Scientist: How does a nanobody grip a site where hydrophobic side chains lie among charges of both signs? The target is the molybdopterin synthase sulfur carrier subunit from a Gammaproteobacteria bacterium.

Target: MATLFFNSELEKITERRKIYIKSKTYKDFIEEVLSIFPDLQGSGLMEMALAIDGEIIHEPFLVAIPDNSELHFVFKISGG

Starting nanobody: QVQLVESGGGSVQAGGSLRLSCAASGRYIIHYNMAWFRQAPGKERENVAVIDDFGEDTYYAESVKGRFTISRDNAKNTVYLQMNSLKPEDTAVYYCAAVQIGRRLKRRPKEFDYWGQGTQVTVSS

This is the structural model for those sequences.
């Protein structure tokens, strides 16, 4: 089981700092979050980068979510 | 679908203690706020305690503060109510209830989706 921490923008919608995540894949993880918080549908979750234990994952669809990991959505930095 | 089964009820003299357990099945309770309610004869069902998914945010009815403690063990898919310094006024059927997280911490019976069948607690003088 992993823990997802919401950034400040997402926290305005979820009104919580964190939730437990049982999903093992990125696709299932996104579906799990949206099933709990349908109001996040318009928040562009898949347009943000995912960090696992502080490491930004470049190809999130290709990696498994480890047990006991900490997950963060981070805004992607534009070249500017 | 979450199935909830309470246990640990019984009869005890005033000043005694009981520990109620609520075993959940069908789904993991890690995405649920859990609660204990009680209903005495002739009264409406009332909230006793609520606990969030991480066990970090709790609510207690004023009548039980300092005497009752709600806790959860997500690995065992179980919720507990430790009841100390019991009074005759605590006599009731106690119910475990669950509602999915993502909403404000709920306290009203109508706001909970899943319920156990209840366990009787009787406190005699």
């Amino acid at each position: 089981m992993a823990t997802l921490f919401f950034n400040s923008e997402l926290e305005k919608i979820t009104e919580r700092r964190k939730i437990y995540i049982k999903s093992k894949t990125y696709k299932d993880f996104i579906e799990e979050v949206l099933s709990i918080f349908p109001d996040l549908q318009g928040s562009g979750l898949m347009e943000m980068a995912l960090a696992i234990d502080g490491e930004i994952i470049h190809e999130p669809f290709l990696v498994a979510i480890p047990d006991n990991s900490e997950l963060h959505f981070v805004f992607k930095i534009s070249g500017g | 679908q979450v199935q909830l089964v309470e246990s640990g009820g019984g009869s005890v003299q005033a000043g005694g203690s009981l520990r109620l357990s609520c075993a959940a099945s069908g789904r993991y309770i890690i995405h649920y706020n859990m609660a204990w309610f009680r209903q005495a004869p002739g009264k409406e069902r009332e909230n006793v305690a609520v606990i969030d998914d991480f066990g970090e945010d709790t609510y207690y009815a004023e009548s039980v503060k300092g005497r009752f403690t709600i806790s959860r063990d997500n690995a065992k898919n179980t919720v507990y109510l430790q009841m100390n310094s019991l009074k005759p006024e605590d006599t009731a059927v106690y119910y475990c209830a669950a509602v999915q997280i993502g909403r404000r911490l709920k306290r009203r019976p109508k706001e909970f989706d899943y319920w156990g069948q209840g366990t009787q607690v009787t406190v005699s003088s």

Colleague: It has to cover the greasy surface while giving nearby charges suitable partners. The structures and binding outcomes here are all predicted, not measured. Numbering runs sequentially along each chain, without an antibody scheme. At the start, binder I30, H31, F54 and I101 supply the packing, while D53 and E56 pair with target R16 and K18.

Scientist: The first trial is F54Y/E56D, in CDR2. Binder F54 lies against target T3, K18, I19 and Y20, and E56 pairs with K18. Is predicted binding tighter or looser?

Colleague: Much looser, so the starting sequence remains the working design. No reliable pose emerges. The added hydroxyl may suit that strand surface poorly, or the shorter acid may fall short of the lysine.

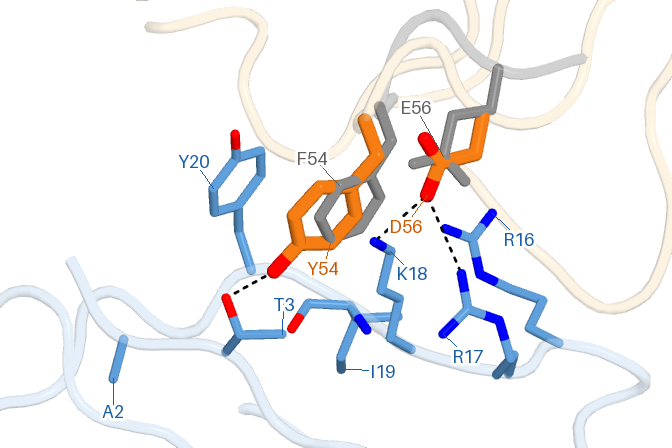
F54Y/E56D near target T3, K18, I19 and Y20, with old side chains gray, new ones orange and target residues blue. Dashes in these pictures mark polar contacts in a single prediction; the text counts only contacts that most of the models share.

Scientist: E56Q/Q100Y changes that same acid and a CDR3 glutamine that grazes target S35 and I36. Improvement or liability?

Colleague: A predicted liability, and it is dropped. The complex is uncertain. Losing the charge opposite target K18 is a plausible cause, though the bulky tyrosine could contribute.

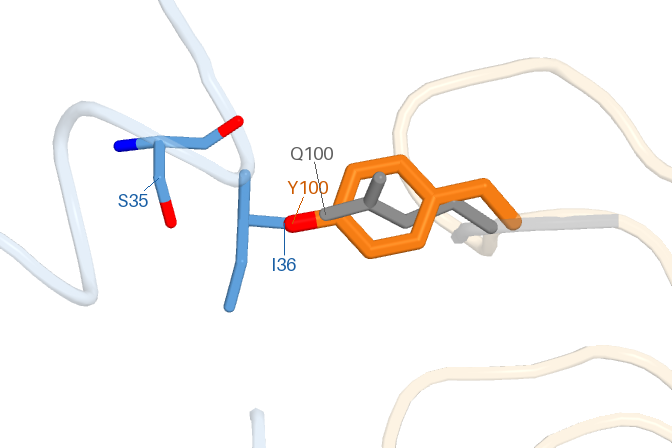
Q100Y beside target S35 and I36.

Scientist: Rate Q100K/R108G. Binder Q100 skims target S35 and I36, while R108, also in CDR3, has no lasting contact.

Colleague: Neutral, most likely, so the working design stays. K100 only brushes target S35 and G108 finds no partner, so little seems gained or lost.

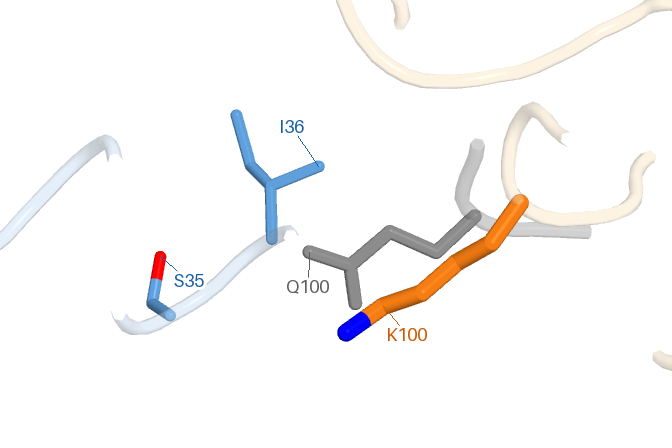
Q100K with target S35 and I36.

Scientist: What happens with I30L/D53K? In CDR1, I30 rests on target M1 and Y20, and in CDR2, D53 forms a salt bridge with target R16.

Colleague: Predicted binding falls sharply, and both mutations are discarded. The binder cannot be placed with confidence. I suspect repulsion between the new lysine and R16, although this pair doesn't isolate it.

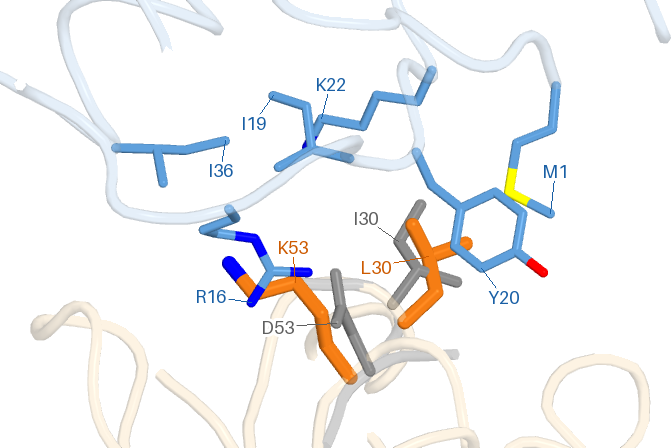
I30L/D53K laid onto the earlier pose, near target M1, R16 and Y20.

Scientist: G102S/R107I alters CDR3, where G102 hardly reaches target F37 and R107 has no steady partner. True or false: binding stays about equal?

Colleague: False; it is predicted to bind better and becomes the working design. S102 settles against target I36 and F37, while I107 makes no regular contact. Serine may fill space that glycine leaves empty, though an indirect effect of R107I is possible.

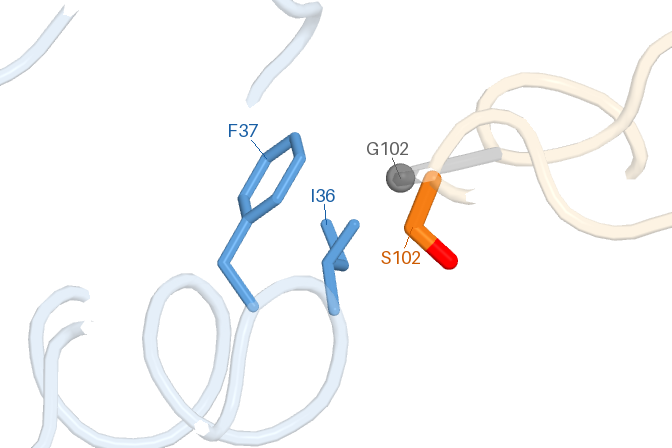
G102S beside target I36 and F37.

Scientist: Does Q100L/R104K make a better binder? In CDR3, Q100 grazes target S35 and I36, and R104 only brushes target E15.

Colleague: Yes, by prediction, and both carry forward. L100 packs against target I36, and K104 lies against E15 and forms a salt bridge with it. Either the hydrophobic contact or the charge pair could account for the gain.

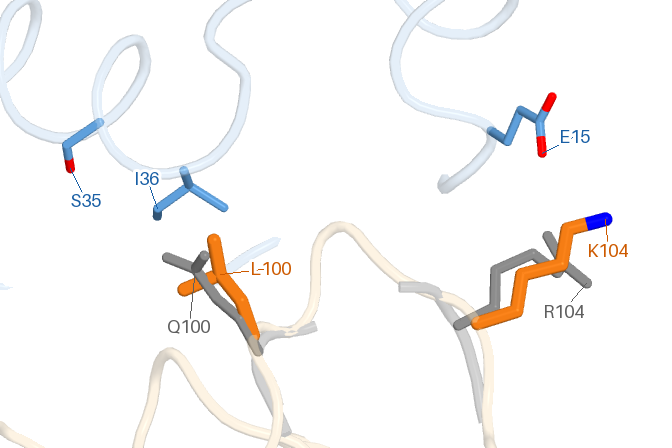
Q100L/R104K with target E15, S35 and I36.

Scientist: Take Y28T/K106S. Y28 in CDR1 leans on target K22, and K106 in CDR3 has no stable contact. Tighter or looser?

Colleague: Looser in the prediction, so it isn't kept. T28 still meets K22 and S106 remains unengaged, so the contacts don't explain the loss.

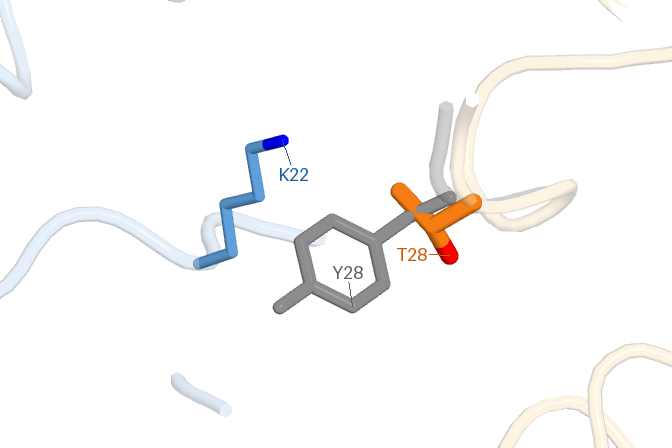
Y28T beside target K22.

Scientist: Does H31E/K104H help, or is it a liability? H31 in CDR1 hydrogen-bonds to target E32 and packs against it and I36; K104 pairs with target E15.

Colleague: It is a severe predicted liability and is set aside. There is no trustworthy pose. Glutamate would put one acid beside another, and a mostly uncharged histidine would probably give up the salt bridge.

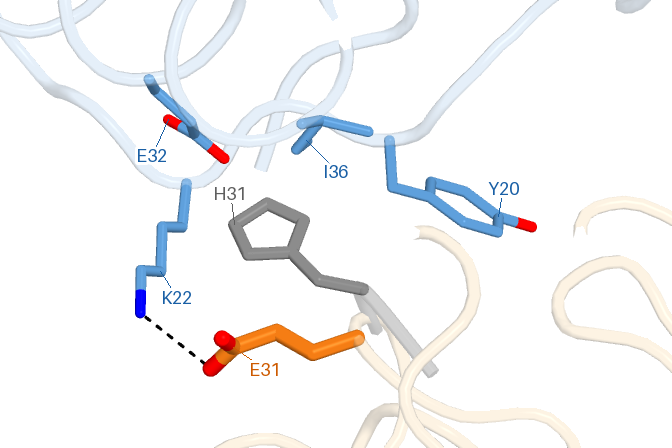
H31E among target Y20, K22, E32 and I36.

Scientist: Rate D53E/F54Q. Binder D53 pairs with target R16, and F54 covers the strand surface around target I19 and Y20.

Colleague: Very harmful, the predictions say, so nothing carries forward. No dependable complex appears. Glutamine lacks the broad hydrophobic face of phenylalanine, which may be the trouble, but the longer acid could also fit badly.

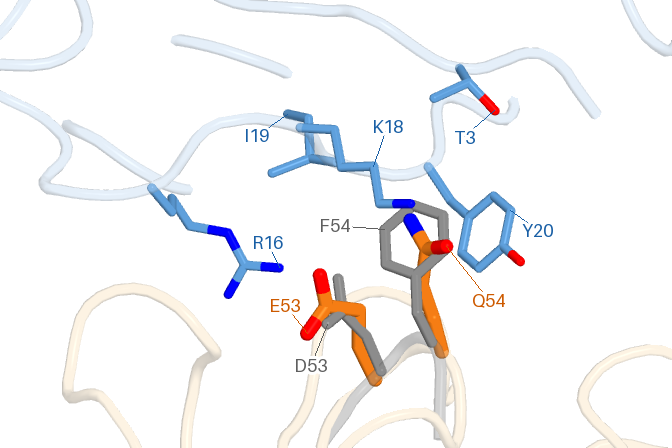
D53E/F54Q laid onto the earlier pose, near target T3, R16, K18, I19 and Y20.

Scientist: What does I30F/S102M do? Binder I30 now touches target M1, Y20 and K22. S102 sits against target I36 and F37 and hydrogen-bonds to the I36 backbone.

Colleague: Expected binding drops steeply, and the working design stands. The pose is unresolved. Both side chains grow, so crowding is plausible, and methionine cannot make serine's side-chain hydrogen bond.

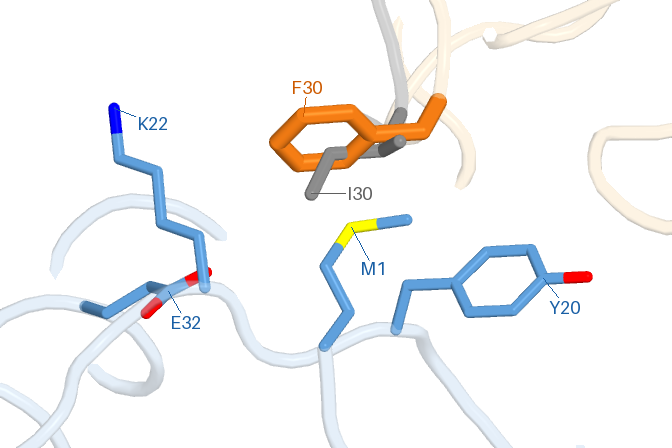
I30F near target M1, Y20, K22 and E32.

Scientist: Y28E/I30L replaces the ring on target K22 and the isoleucine on target M1, Y20 and K22. True or false: it binds about as well as the working design?

Colleague: True, as modelled, and it isn't adopted. E28 forms a salt bridge with K22, and L30 keeps M1 and Y20. An exposed charge pair may be worth no more than the packing it replaces. Leucine's acceptability here also points toward D53K in the earlier loss.

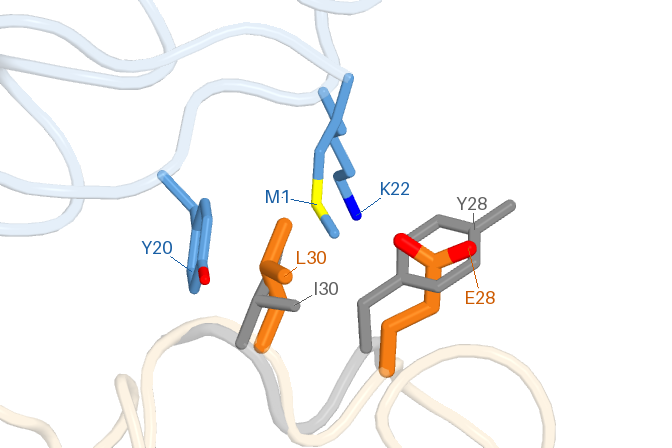
Y28E/I30L with target M1, Y20 and K22.

Scientist: Does Y28T/N33D make a better binder? Both are in CDR1, with Y28 against target K22 and N33 lacking a steady partner.

Colleague: It is predicted to, and it becomes the working design. D33 forms a salt bridge with target R16, while T28 scarcely reaches K22 and binder L100 loses its packing on target I36. The new charge pair seems the likelier benefit, since Y28T also appears in a losing pair.

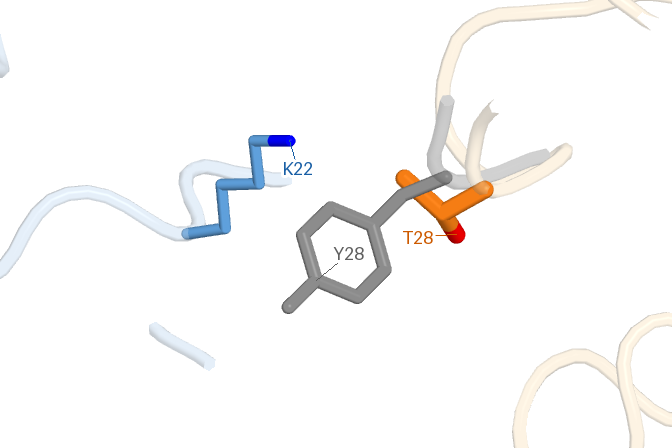
Y28T and target K22.

Scientist: Consider F54Y/L100Q. F54 still covers target T3, K18, I19 and Y20, and L100 now just grazes target I36. Tighter or looser?

Colleague: Far looser by prediction, so it is rejected. Y54 keeps the other contacts but loses I19, and Q100 has no steady partner. Binder I101 loses target I19 and its backbone hydrogen bond to R16, while S102 trades its bond to I36 for one to R16. New packing by binder H31 and E56 doesn't compensate. The hydroxyl may shift the whole fit: both F54Y variants fare very badly, though neither isolates it.

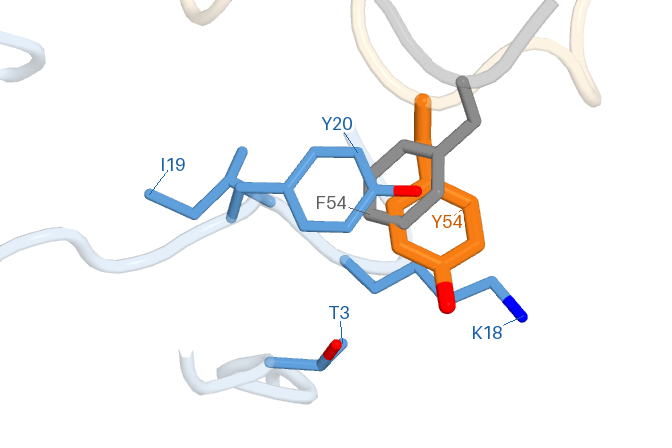
F54Y against target T3, K18, I19 and Y20.

Scientist: Is D53P/S102N an improvement or a liability? D53 pairs with target R16, and S102 contacts target I36 and F37, with a hydrogen bond to the I36 backbone.

Colleague: A predicted improvement, and the new working design. P53 rests on target Y20, and N102 keeps I36 and F37 without that hydrogen bond. Binder R103 gains a backbone hydrogen bond to target R16, while K104 loses its salt bridge to E15. With D33 already serving R16, position 53 may be free to pack instead, though either mutation could drive the gain.

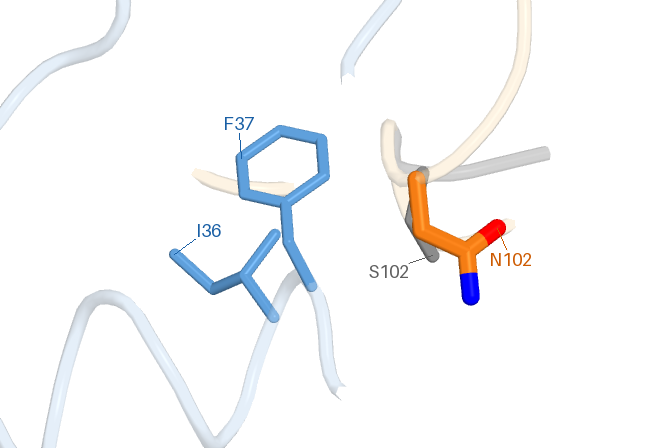
S102N beside target I36 and F37.

Scientist: What happens with N102S/K104R? N102 lies against target I36 and F37, and K104 lightly touches target E15 and R16.

Colleague: Computed binding goes down, so it isn't kept. R104 makes a salt bridge with E15, but S102 only skims target T14, I36 and F37. Perhaps the loop reaches the acid at the expense of its packing.

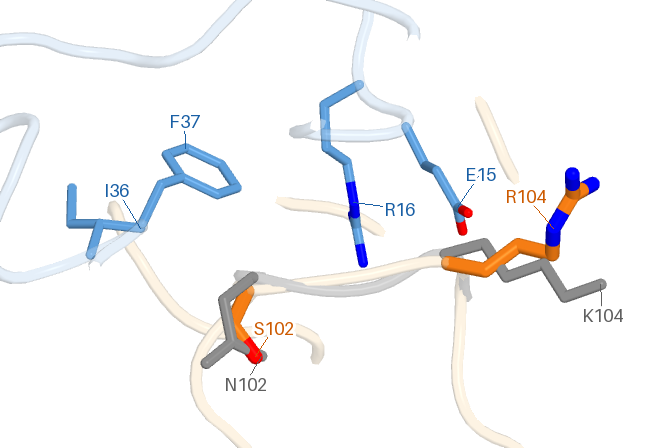
N102S/K104R with target E15, R16, I36 and F37.

Scientist: N102S/K106S changes that same asparagine on target I36 and F37, plus a lysine with no lasting contact. True or false: binding is about equal?

Colleague: True, as predicted, and the working design is unchanged. S102 hydrogen-bonds to the target I36 backbone and touches F37, while S106 stays unengaged. Serine thus seems acceptable, which casts suspicion on K104R in the previous trial.

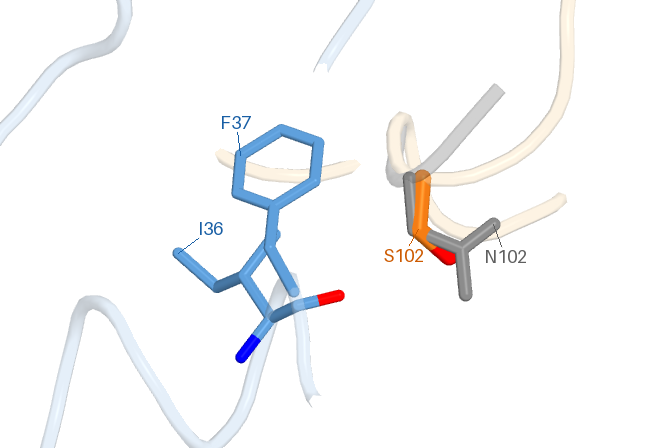
N102S beside target I36 and F37.

Scientist: Which design is best overall?

Colleague: The one carrying Y28T/N33D/D53P/Q100L/G102N/R104K/R107I. It is predicted to bind far better than the start, with a confidently modelled interface.

Final nanobody: QVQLVESGGGSVQAGGSLRLSCAASGRTIIHYDMAWFRQAPGKERENVAVIDPFGEDTYYAESVKGRFTISRDNAKNTVYLQMNSLKPEDTAVYYCAAVLINRKLKIRPKEFDYWGQGTQVTVSS

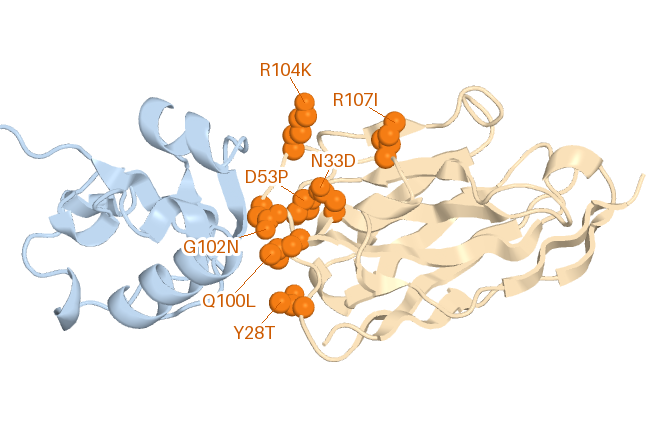
The whole final complex, with the target pale blue, the binder pale orange and side chains that differ from the start as orange spheres.

Scientist: So what does this target want from a binder?

Colleague: The predictions favor a hydrophobic center: phenylalanine at binder position 54 across the target's strands, isoleucine or leucine at 30 on M1 and Y20, and I101 on R16, I19 and I36. Beside it, they favor leucine at 100 against target I36, and serine or asparagine at 102 by I36 and F37.

Around that center, they favor binder H31 hydrogen-bonding to target E32 and the Y20 backbone, E56 opposite K18, and an acid for R16, which also takes backbone hydrogen bonds from binder I101 and R103. With D33 supplying that acid, proline suits position 53.

They argue against tyrosine or glutamine at 54, like charges facing target R16 or E32, and bulky replacements at 30 and 102, although each warning comes from paired mutations. An extra salt bridge to target E15 or K22 does not reliably improve predicted binding.